# Tuning an Antibody Fv Against a Winged Helix-Turn-Helix Domain

The target is the ArnR1-like winged helix-turn-helix domain-containing protein from Nitrososphaerota archaeon.

Target sequence: MIRRSKLEVFMDIMKVVAEEREMRRTRIMYKANLAWKVLNEALDSMEKRGMLQSEETPSGVFVKLTPTGKEILDRFCEVESVFVERTDAAIQLMYPTTKMNALR

Starting antibody Fv, numbered sequentially along each chain: VH: EVQLVESGGGLVQPGGSLRLSCAASGFTFSDYYMHWVRQATGKGLEWVSGINDKGKTFYPDSVKGRFTISRENAKNSLYLQMNSLRAGDTAVYYCARVIVEYGGIFYYIDVWGQGTTVTVSS VL: DIQMTQSPSTLSASVGDRVTITCRASQSIYDFLAWYQQKPGKAPKLLIYKASTLQSGVPSRFSGSGSGTEFTLTISSLQPDDFATYYCKQGVSFGTFGQGTKVEIK

Here is the predicted structure of the unmutated complex.
């Protein structure tokens, strides 16, 4: 079993949520590839820290980044880009019609 | 045995008001989300109001401002105050216990009451 | 919001038939779907939740399958007690039932 660190889980959730203005919890769970228990613990922790905000509506539970959460994500991505290689999935999104070998 | 028993239905004129009640038994009422779901004769099911375990209320646009859901946890009772009633509100109204799984990722109704009939007619 | 469409609207079948009812969602609801049975003059009853999990006390002839946008309810060998109307409901939000499928005696 390969586990992400707590920091990696938080950042993956924030990256996923940032893709839209707000995102339903069910969509976050599948896009971040998290078990519901791990997702709920992380969302609770991040909300307590003021990074995310949730609202239960008749249409679902929606999550969005706070201004603080967006700033933390922006700074993390700046640091990450120096030390961590992009995933094949991120490269695929940038060049959907180009095979990875062609990007060299 | 988990039971939900609705009451308070009846005949009312358009523009009138009616208050529905639902008596709950056999479970810890305060722990559950509760909904009202209605069904016009020969028609499908329509969600018309909800209240969570913390007392937050929810409405679709079709009834918002006219219907008020409430609960009295000490009496194991759910209520629906219906004002400014219209012919389109004629239906059987069901009280429903809602299971919430995975922190609000999945909602489903596991127990229904028998229903109470509301008729809005001149 | 999420629309739920059932097919067929009405189904005629005989005791012993295999019956299949389809429910489609306008967007992915993953496996967060419930099926309900309603007999005339009675309240609905939960049959299946999370697409395929049978509620306690529901006969094993009932089964559910599907994920994403397309789901089925199957009755492997129809019994006299199974003539009823069946509703799907997405469980991602509070509202939106399918319009129902009435199973009638042939």
């Amino acid at each position: 079993m390969i586990r992400r660190s707590k920091l990696e889980v938080f950042m993956d959730i924030m990256k996923v949520v940032a893709e839209e203005r707000e995102m339903r919890r069910t969509r976050i769970m599948y896009k971040a590839n998290l078990a519901w228990k791990v997702l709920n613990e992380a969302l609770d922790s991040m909300e307590k820290r003021g990074m995310l905000q949730s609202e239960e509506t008749p249409s679902g539970v929606f999550v969005k980044l706070t201004p603080t959460g967006k700033e933390i994500l922006d700074r993390f991505c700046e640091v990450e880009s120096v030390f961590v290689e992009r995933t094949d999935a991120a490269i695929q999104l940038m060049y959907p019609t180009t095979k990875m070998n062609a990007l060299r | 045995e988990v039971q939900l028993v609705e009451s308070g239905g009846g005949l009312v004129q358009p523009g009138g008001s009616l208050r529905l009640s639902c008596a709950a038994s056999g479970f810890t009422f305060s722990d559950y989300y509760m909904h009202w779901v209605r069904q016009a004769t020969g028609k499908g099911l329509e969600w018309v109001s909800g209240i969570n375990d913390k007392g937050k209320t929810f409405y679709p646009d079709s009834v918002k401002g006219r219907f008020t859901i409430s609960r009295e946890n000490a009496k194991n009772s759910l209520y629906l105050q219906m004002n400014s009633l219209r012919a389109g509100d004629t239906a059987v109204y069901y009280c429903a216990r809602v299971i919430v799984e995975y922190g609000g990722i999945f909602y489903y109704i596991d127990v229904w009451g028998q229903g109470t009939t509301v008729t809005v007619s001149s | 919001d999420i629309q739920m469409t059932q097919s067929p609207s009405t189904l005629s079948a005989s005791v012993g038939d295999r019956v299949t009812i389809t429910c489609r969602a306008s967007q992915s609801i993953y496996d967060f779907l419930a099926w309900y049975q309603q007999k005339p003059g009675k309240a609905p009853k939960l049959l299946i939740y999370k697409a395929s999990t049978l509620q306690s006390g529901v006969p094993s002839r009932f089964s559910g399958s599907g994920s994403g946008t397309e789901f089925t309810l199957t009755i492997s060998s129809l019994q006299p007690d199974d003539f009823a109307t069946y509703y799907c409901k997405q469980g991602v939000s509070f509202g939106t039932f399918g319009q129902g499928t009435k199973v009638e005696i042939k």

Every structure and outcome here is computed, not measured: the effect of each mutation is inferred from how a structure prediction model rates the modelled interface.

## CDR-H3 and the light-chain loops

The model says that I105T, in CDR-H3 of VH, leaves the interface with the target about as strong as before. I105 lies against target residues R25, T26, M29 and W36. T105 keeps only the T26 packing and adds a hydrogen bond to R25. Threonine is smaller and more polar than isoleucine, so the new hydrogen bond may offset the lost nonpolar contact. The starting design remains the incumbent.

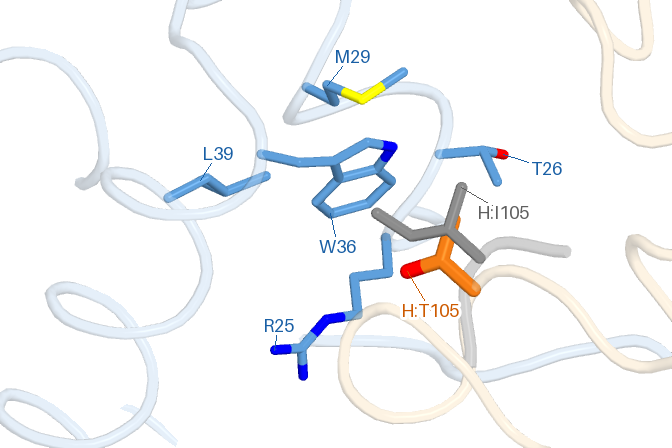
Close-up of VH I105T, with the old side chain in gray, the new one in orange and target residues R25, T26, M29, W36 and L39 in blue. Here and below, any dashes link polar atoms that lie close in one sampled model; the text goes by what most predictions agree on, which may be fewer bonds.

The next mutant changes two VL residues, D31 in CDR-L1 and V92 in CDR-L3. In the presence of D31E/V92L, predicted binding to the target appears enhanced. D31 makes only slight contact with target Y30, whereas E31 forms a hydrogen bond to it. V92 sits against target R24 and T26; L92 keeps both contacts and adds a hydrogen bond from its own backbone to R24. Glutamate carries the same charge as aspartate on a longer side chain, which may help it reach Y30. The mutations arrive together, so neither can be credited alone. This double mutant becomes the incumbent.

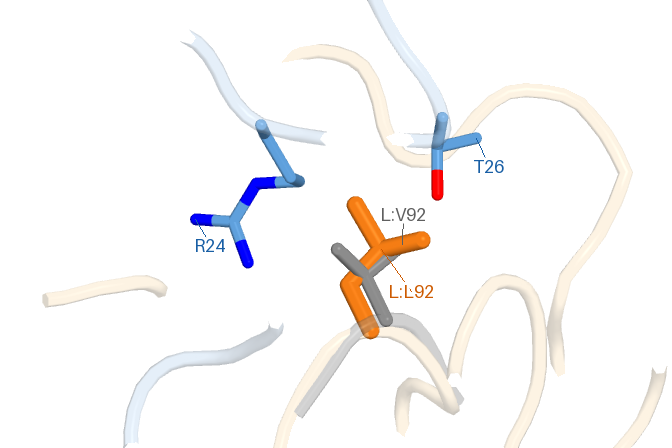
Close-up of VL V92L beside target residues R24 and T26.

G103W in CDR-H3 of VH is then paired with S93V in CDR-L3 of VL. G103W/S93V, applied to this binder, is predicted to yield a much looser binder of the target. In the incumbent, the backbone of G103 hydrogen-bonds to target R25, and S93 rests against target S59. In the mutant, neither new side chain is placed reliably, and both contacts disappear from the model. Tryptophan is far bulkier than glycine and may not be accommodated here, but the pairing leaves each mutation's share unknown. The incumbent stays.

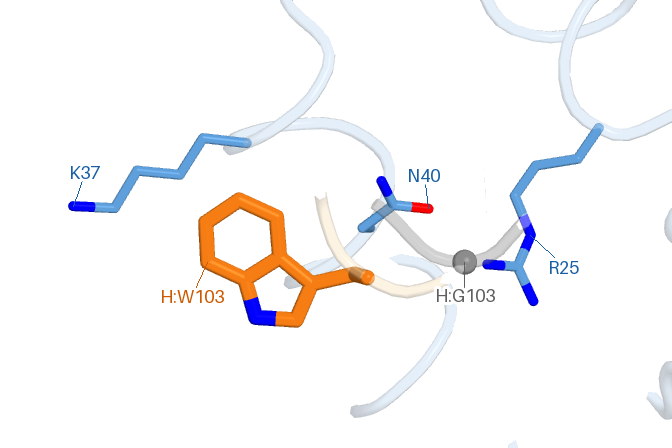
Close-up of VH G103W, with target residues R25, K37 and N40.

## CDR-H3 with its heavy-chain neighbors

Back at VH position 105, the model says I105L leaves the interface with the target essentially intact. In the current incumbent, I105 packs against target R25, T26 and M29, and its backbone hydrogen-bonds to T26. L105 retains the packing but not that hydrogen bond, and VL F32 loses its contact with M29. Leucine and isoleucine are equally large and equally nonpolar, a likely reason for so little change. The incumbent is kept.

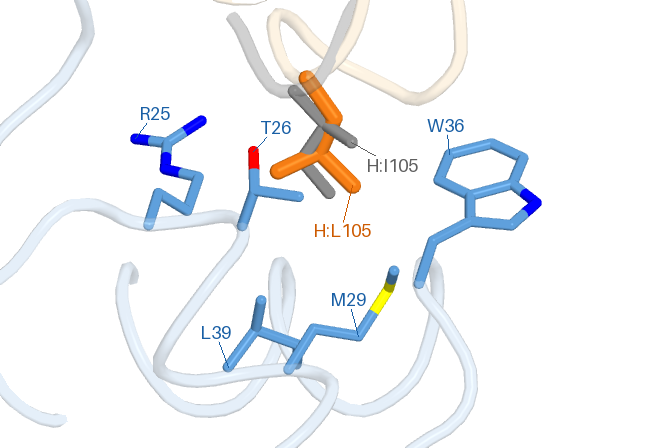
Close-up of VH I105L, with target residues R25, T26, M29, W36 and L39.

The following mutant combines two VH mutations, N52L in CDR-H2 and G103A in CDR-H3. In the presence of N52L/G103A, predicted binding to the target appears diminished. N52 hydrogen-bonds to target E56; L52 can only lie against it. A103 preserves the backbone hydrogen bond to target R25. Nearby, VH K56 loses the hydrogen bond from its side chain to the backbone of E56. Leucine cannot offer the charged E56 a side-chain hydrogen bond, which may contribute to the decline, though G103A is not tested separately. The incumbent is unchanged.

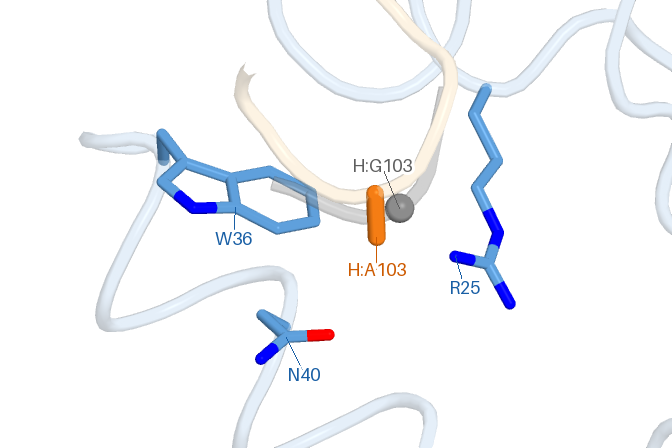
Close-up of VH G103A, with target residues R25, W36 and N40.

Next comes a charge reversal in CDR-H3 of VH. E101K, applied to this binder, is predicted to yield a tighter binder of the target. Yet neither E101 nor K101 holds a steady contact with the target, and the one recorded change elsewhere is a loss, that of VL F32 against target M29. The contacts therefore do not explain the gain. E101K is carried forward in the new incumbent.

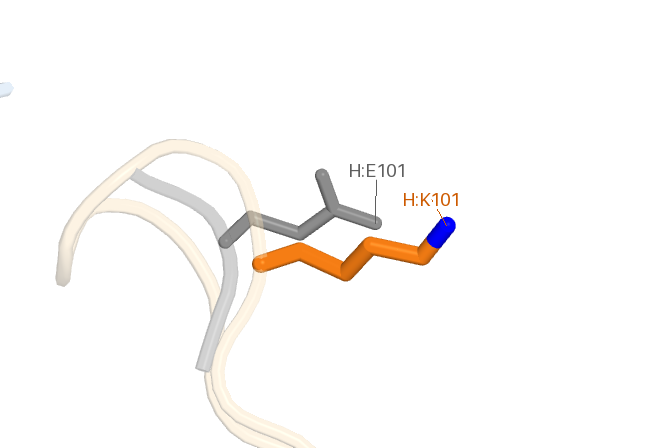
Close-up of VH E101K, with no target residue close enough to be drawn.

The model says I105M, again in CDR-H3 of VH, strengthens the interface with the target. I105 packs against target R25, T26 and M29 in this incumbent. M105 keeps all three and also reaches W36, while VL F94 gives up its contact with target E56. Methionine's long, flexible, nonpolar side chain may suit this mixed surface, where M29 and W36 offer nonpolar partners. The mutant becomes the incumbent.

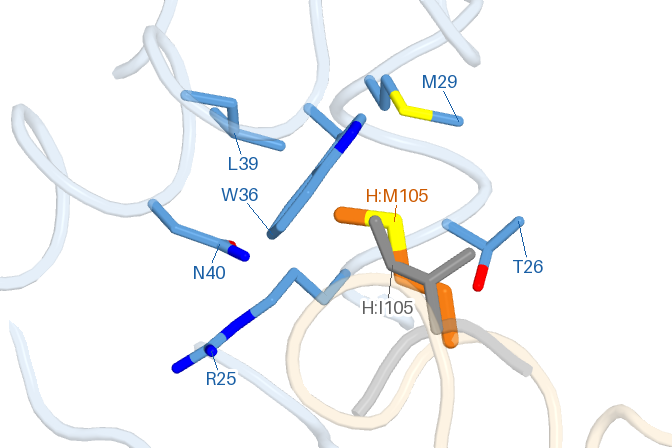
Close-up of VH I105M, with target residues R25, T26, M29, W36, L39 and N40.

Two VH loops change in the next mutant, with Y33I in CDR-H1 and G103Y in CDR-H3. In the presence of Y33I/G103Y, predicted binding to the target appears greatly diminished. Y33 both hydrogen-bonds to and packs against target E56; I33 only grazes it. Y103 keeps the backbone hydrogen bond to target R25 and adds packing against W36 and N40. Meanwhile, VH Y102 loses its backbone hydrogen bond to N40 and its contact with target L103, which VL E31 also leaves. Isoleucine has no side-chain group to hydrogen-bond with E56, a plausible part of the damage, but the two mutations cannot be separated. The incumbent remains.

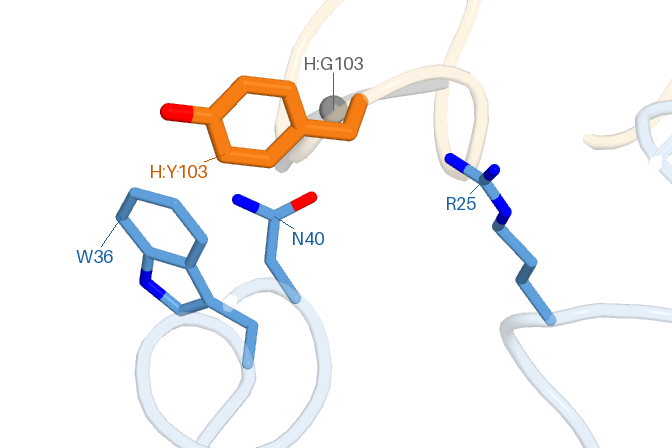
Close-up of VH G103Y, with target residues R25, W36 and N40.

## The light-chain loops

Attention moves to F32 in CDR-L1 of VL. F32D, applied to this binder, is predicted to yield a looser binder of the target. F32 packs against target T26 and L103, while D32 has just a marginal contact with T26. VL E31 also loses L103. Some contacts appear elsewhere: VH M105 meets target L39, the backbone of VL L92 hydrogen-bonds to target R24, and VL F94 packs against target E56. These do not rescue the prediction, perhaps because a small charged side chain cannot replace an aromatic ring against nonpolar L103. F32 is retained.

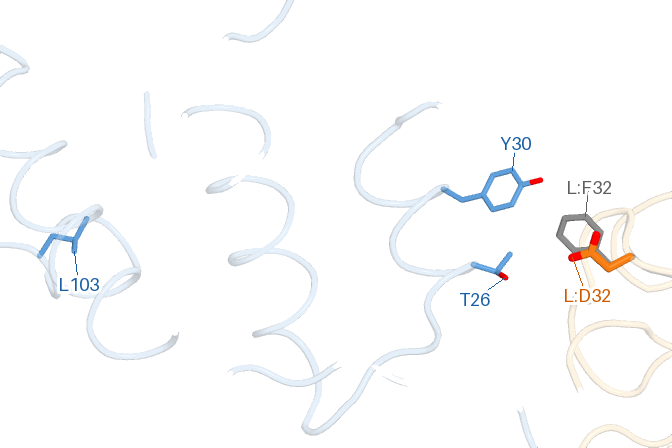
Close-up of VL F32D, with target residues T26, Y30 and L103.

With a longer acidic side chain at the same position, the model says F32E weakens the interface with the target. The T26 and L103 packing of F32 gives way to a faint contact with target Y30. VH Y102 and VL E31 both lose L103. VH M105 gains packing against target L39 and a backbone hydrogen bond to T26, and the backbone of VL L92 again hydrogen-bonds to R24. As with aspartate, charge seems a poor substitute for the aromatic ring. The incumbent holds.

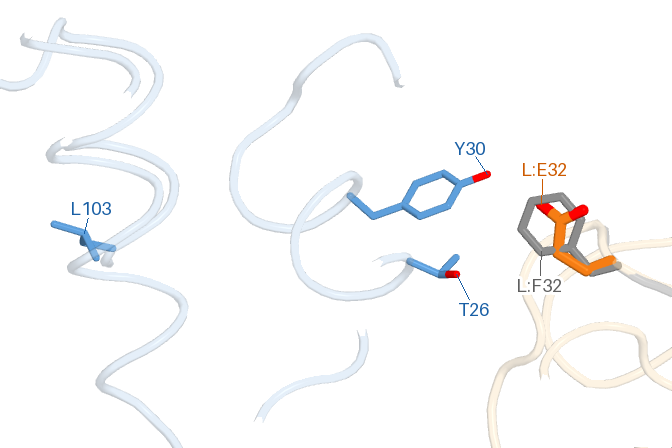
Close-up of VL F32E, with target residues T26, Y30 and L103.

In CDR-L3 of VL, L92 is replaced by its isomer. In the presence of L92I, predicted binding to the target appears nearly unaffected. L92 packs against target R24 and T26; I92 keeps R24 alone, while VL Q27 gains a hydrogen bond to R24. The two side chains match in size and polarity, which may be why the exchange matters little. The incumbent is not replaced.

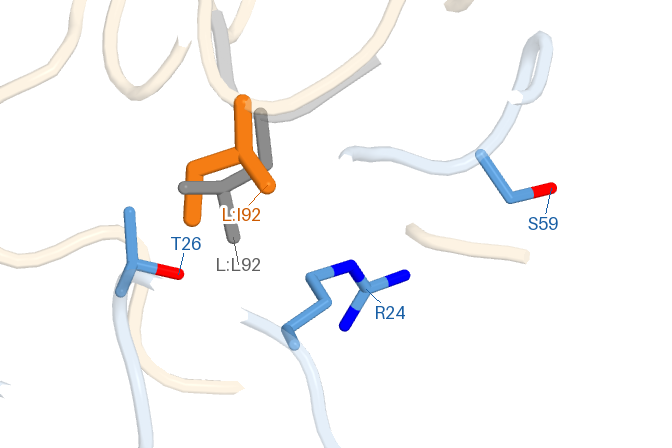
Close-up of VL L92I, with target residues R24, T26 and S59.

Y30 in CDR-L1 of VL is the next residue changed. Y30L, applied to this binder, is predicted to yield a much looser binder of the target. Both Y30 and L30 pack against target T26 and target Y30, so the direct contacts look alike. Around them, VH Y102, VL E31 and VL F32 all lose target L103, while VH M105 gains L39. Leucine lacks tyrosine's aromatic ring and hydroxyl, which may matter, but the listed contacts do not fully account for so large a drop. Y30 stays.

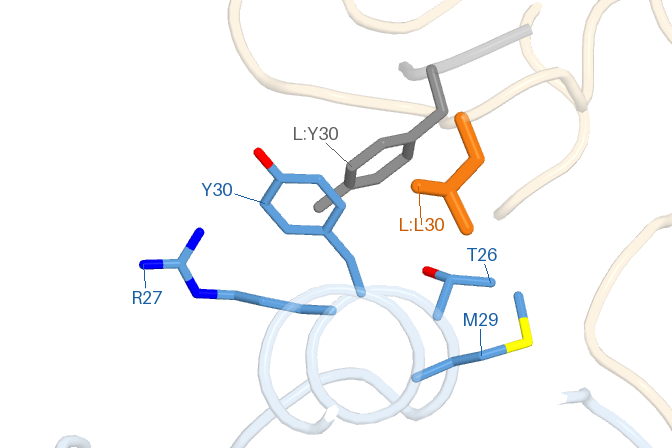
Close-up of VL Y30L, with target residues T26, R27, M29 and Y30.

Two VL phenylalanines are then replaced together, F32 in CDR-L1 and F94 in CDR-L3. The model says F32I/F94I weakens the interface with the target. I32 loses L103 and keeps only a light touch on T26. I94 retains both the backbone-to-backbone hydrogen bond with target P58 and the packing against it. The visible loss is therefore at position 32, where isoleucine is nonpolar but not aromatic. Still, the pair does not isolate either effect. The incumbent stands.

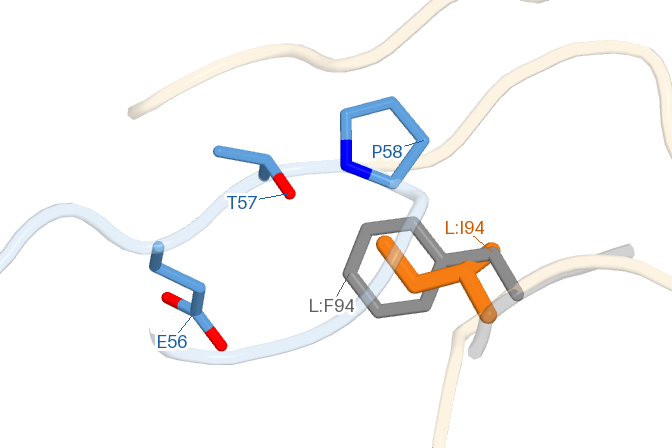
Close-up of VL F94I, with target residues E56, T57 and P58.

## CDR-H2 and CDR-H3

In CDR-H2 of VH, F58 packs against the target's strand and adjoining loop. In the presence of F58W, predicted binding to the target appears about unchanged. W58 keeps the contacts with target E56, T57 and P58, and its side chain adds a hydrogen bond to the backbone of E56. VH N52 and K56, however, each lose their hydrogen bond to E56. The gain and losses may roughly cancel. F58 remains in the incumbent.

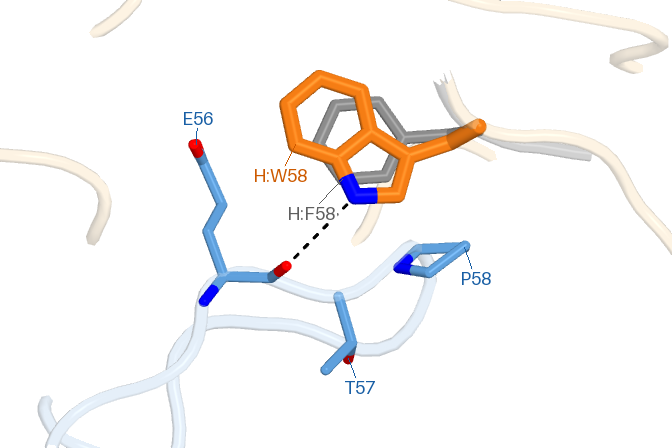
Close-up of VH F58W, with target residues E56, T57 and P58.

At position 103 in CDR-H3 of VH, glycine now gives way to glutamine. G103Q, applied to this binder, is predicted to yield a binder of the target roughly equivalent to the incumbent. Q103 preserves the backbone hydrogen bond to target R25, packs against W36 and N40, and hydrogen-bonds to N40. These additional contacts bring no clear predicted benefit; why they do not is left open by the model. G103 is kept.

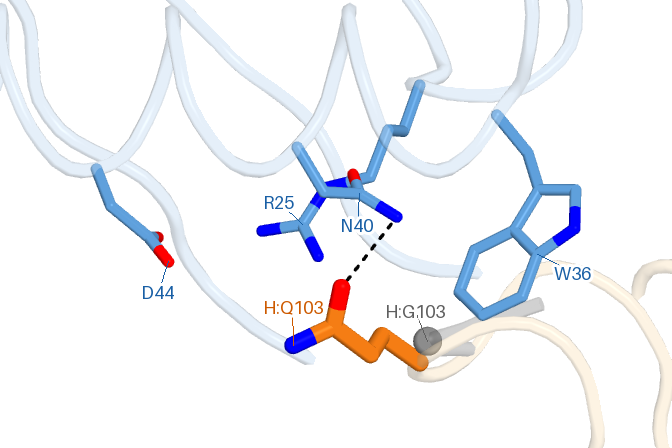
Close-up of VH G103Q, with target residues R25, W36, N40 and D44.

## The final design

The overall best is the mutant carrying D31E/V92L in VL and E101K/I105M in VH. It is predicted to bind far better than the starting design.

Final design: VH: EVQLVESGGGLVQPGGSLRLSCAASGFTFSDYYMHWVRQATGKGLEWVSGINDKGKTFYPDSVKGRFTISRENAKNSLYLQMNSLRAGDTAVYYCARVIVKYGGMFYYIDVWGQGTTVTVSS VL: DIQMTQSPSTLSASVGDRVTITCRASQSIYEFLAWYQQKPGKAPKLLIYKASTLQSGVPSRFSGSGSGTEFTLTISSLQPDDFATYYCKQGLSFGTFGQGTKVEIK

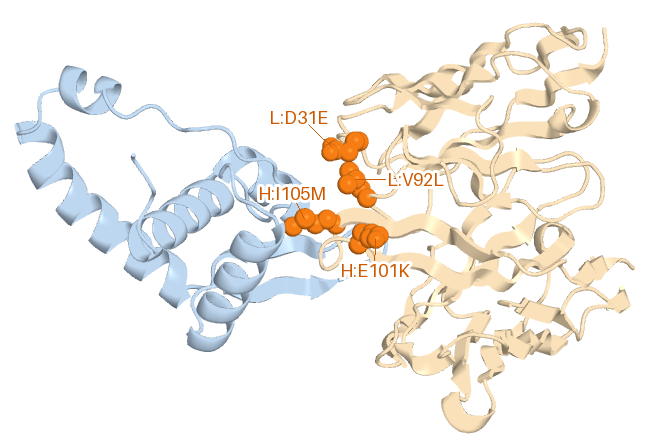
The whole final complex, with the target in pale blue, the binder in pale orange and the side chains that differ from the start as orange spheres.

## What this target wants from a binder

The predictions favor polar heavy-chain side chains around target E56: Y33, N52, K56 and Y107 all hydrogen-bond there. Replacing Y33 or N52 with an aliphatic residue accompanies weaker predictions, although each was changed alongside G103. An aromatic residue at VH 58 suits E56, T57 and P58, with phenylalanine and tryptophan about equal. VH W47 and VL F94 also pack against P58.

At VH 105, a long, flexible, nonpolar side chain is favored against R25, T26, M29 and W36. Methionine improves the prediction, while leucine and threonine roughly match isoleucine. VH 103 contributes a backbone hydrogen bond to R25; glycine serves well, glutamine is tolerated, and large aromatics look risky, though they were only tried in pairs. Lysine at VH 101 is favored over glutamate for reasons the contacts do not reveal.

In VL, the predictions favor keeping tyrosine at 30 and phenylalanine at 32, near T26, target Y30 and L103. Acidic residues at 32 are best avoided, and isoleucine there looks doubtful. Glutamate at 31 and leucine at 92 are favored as a pair, with isoleucine about as good at 92.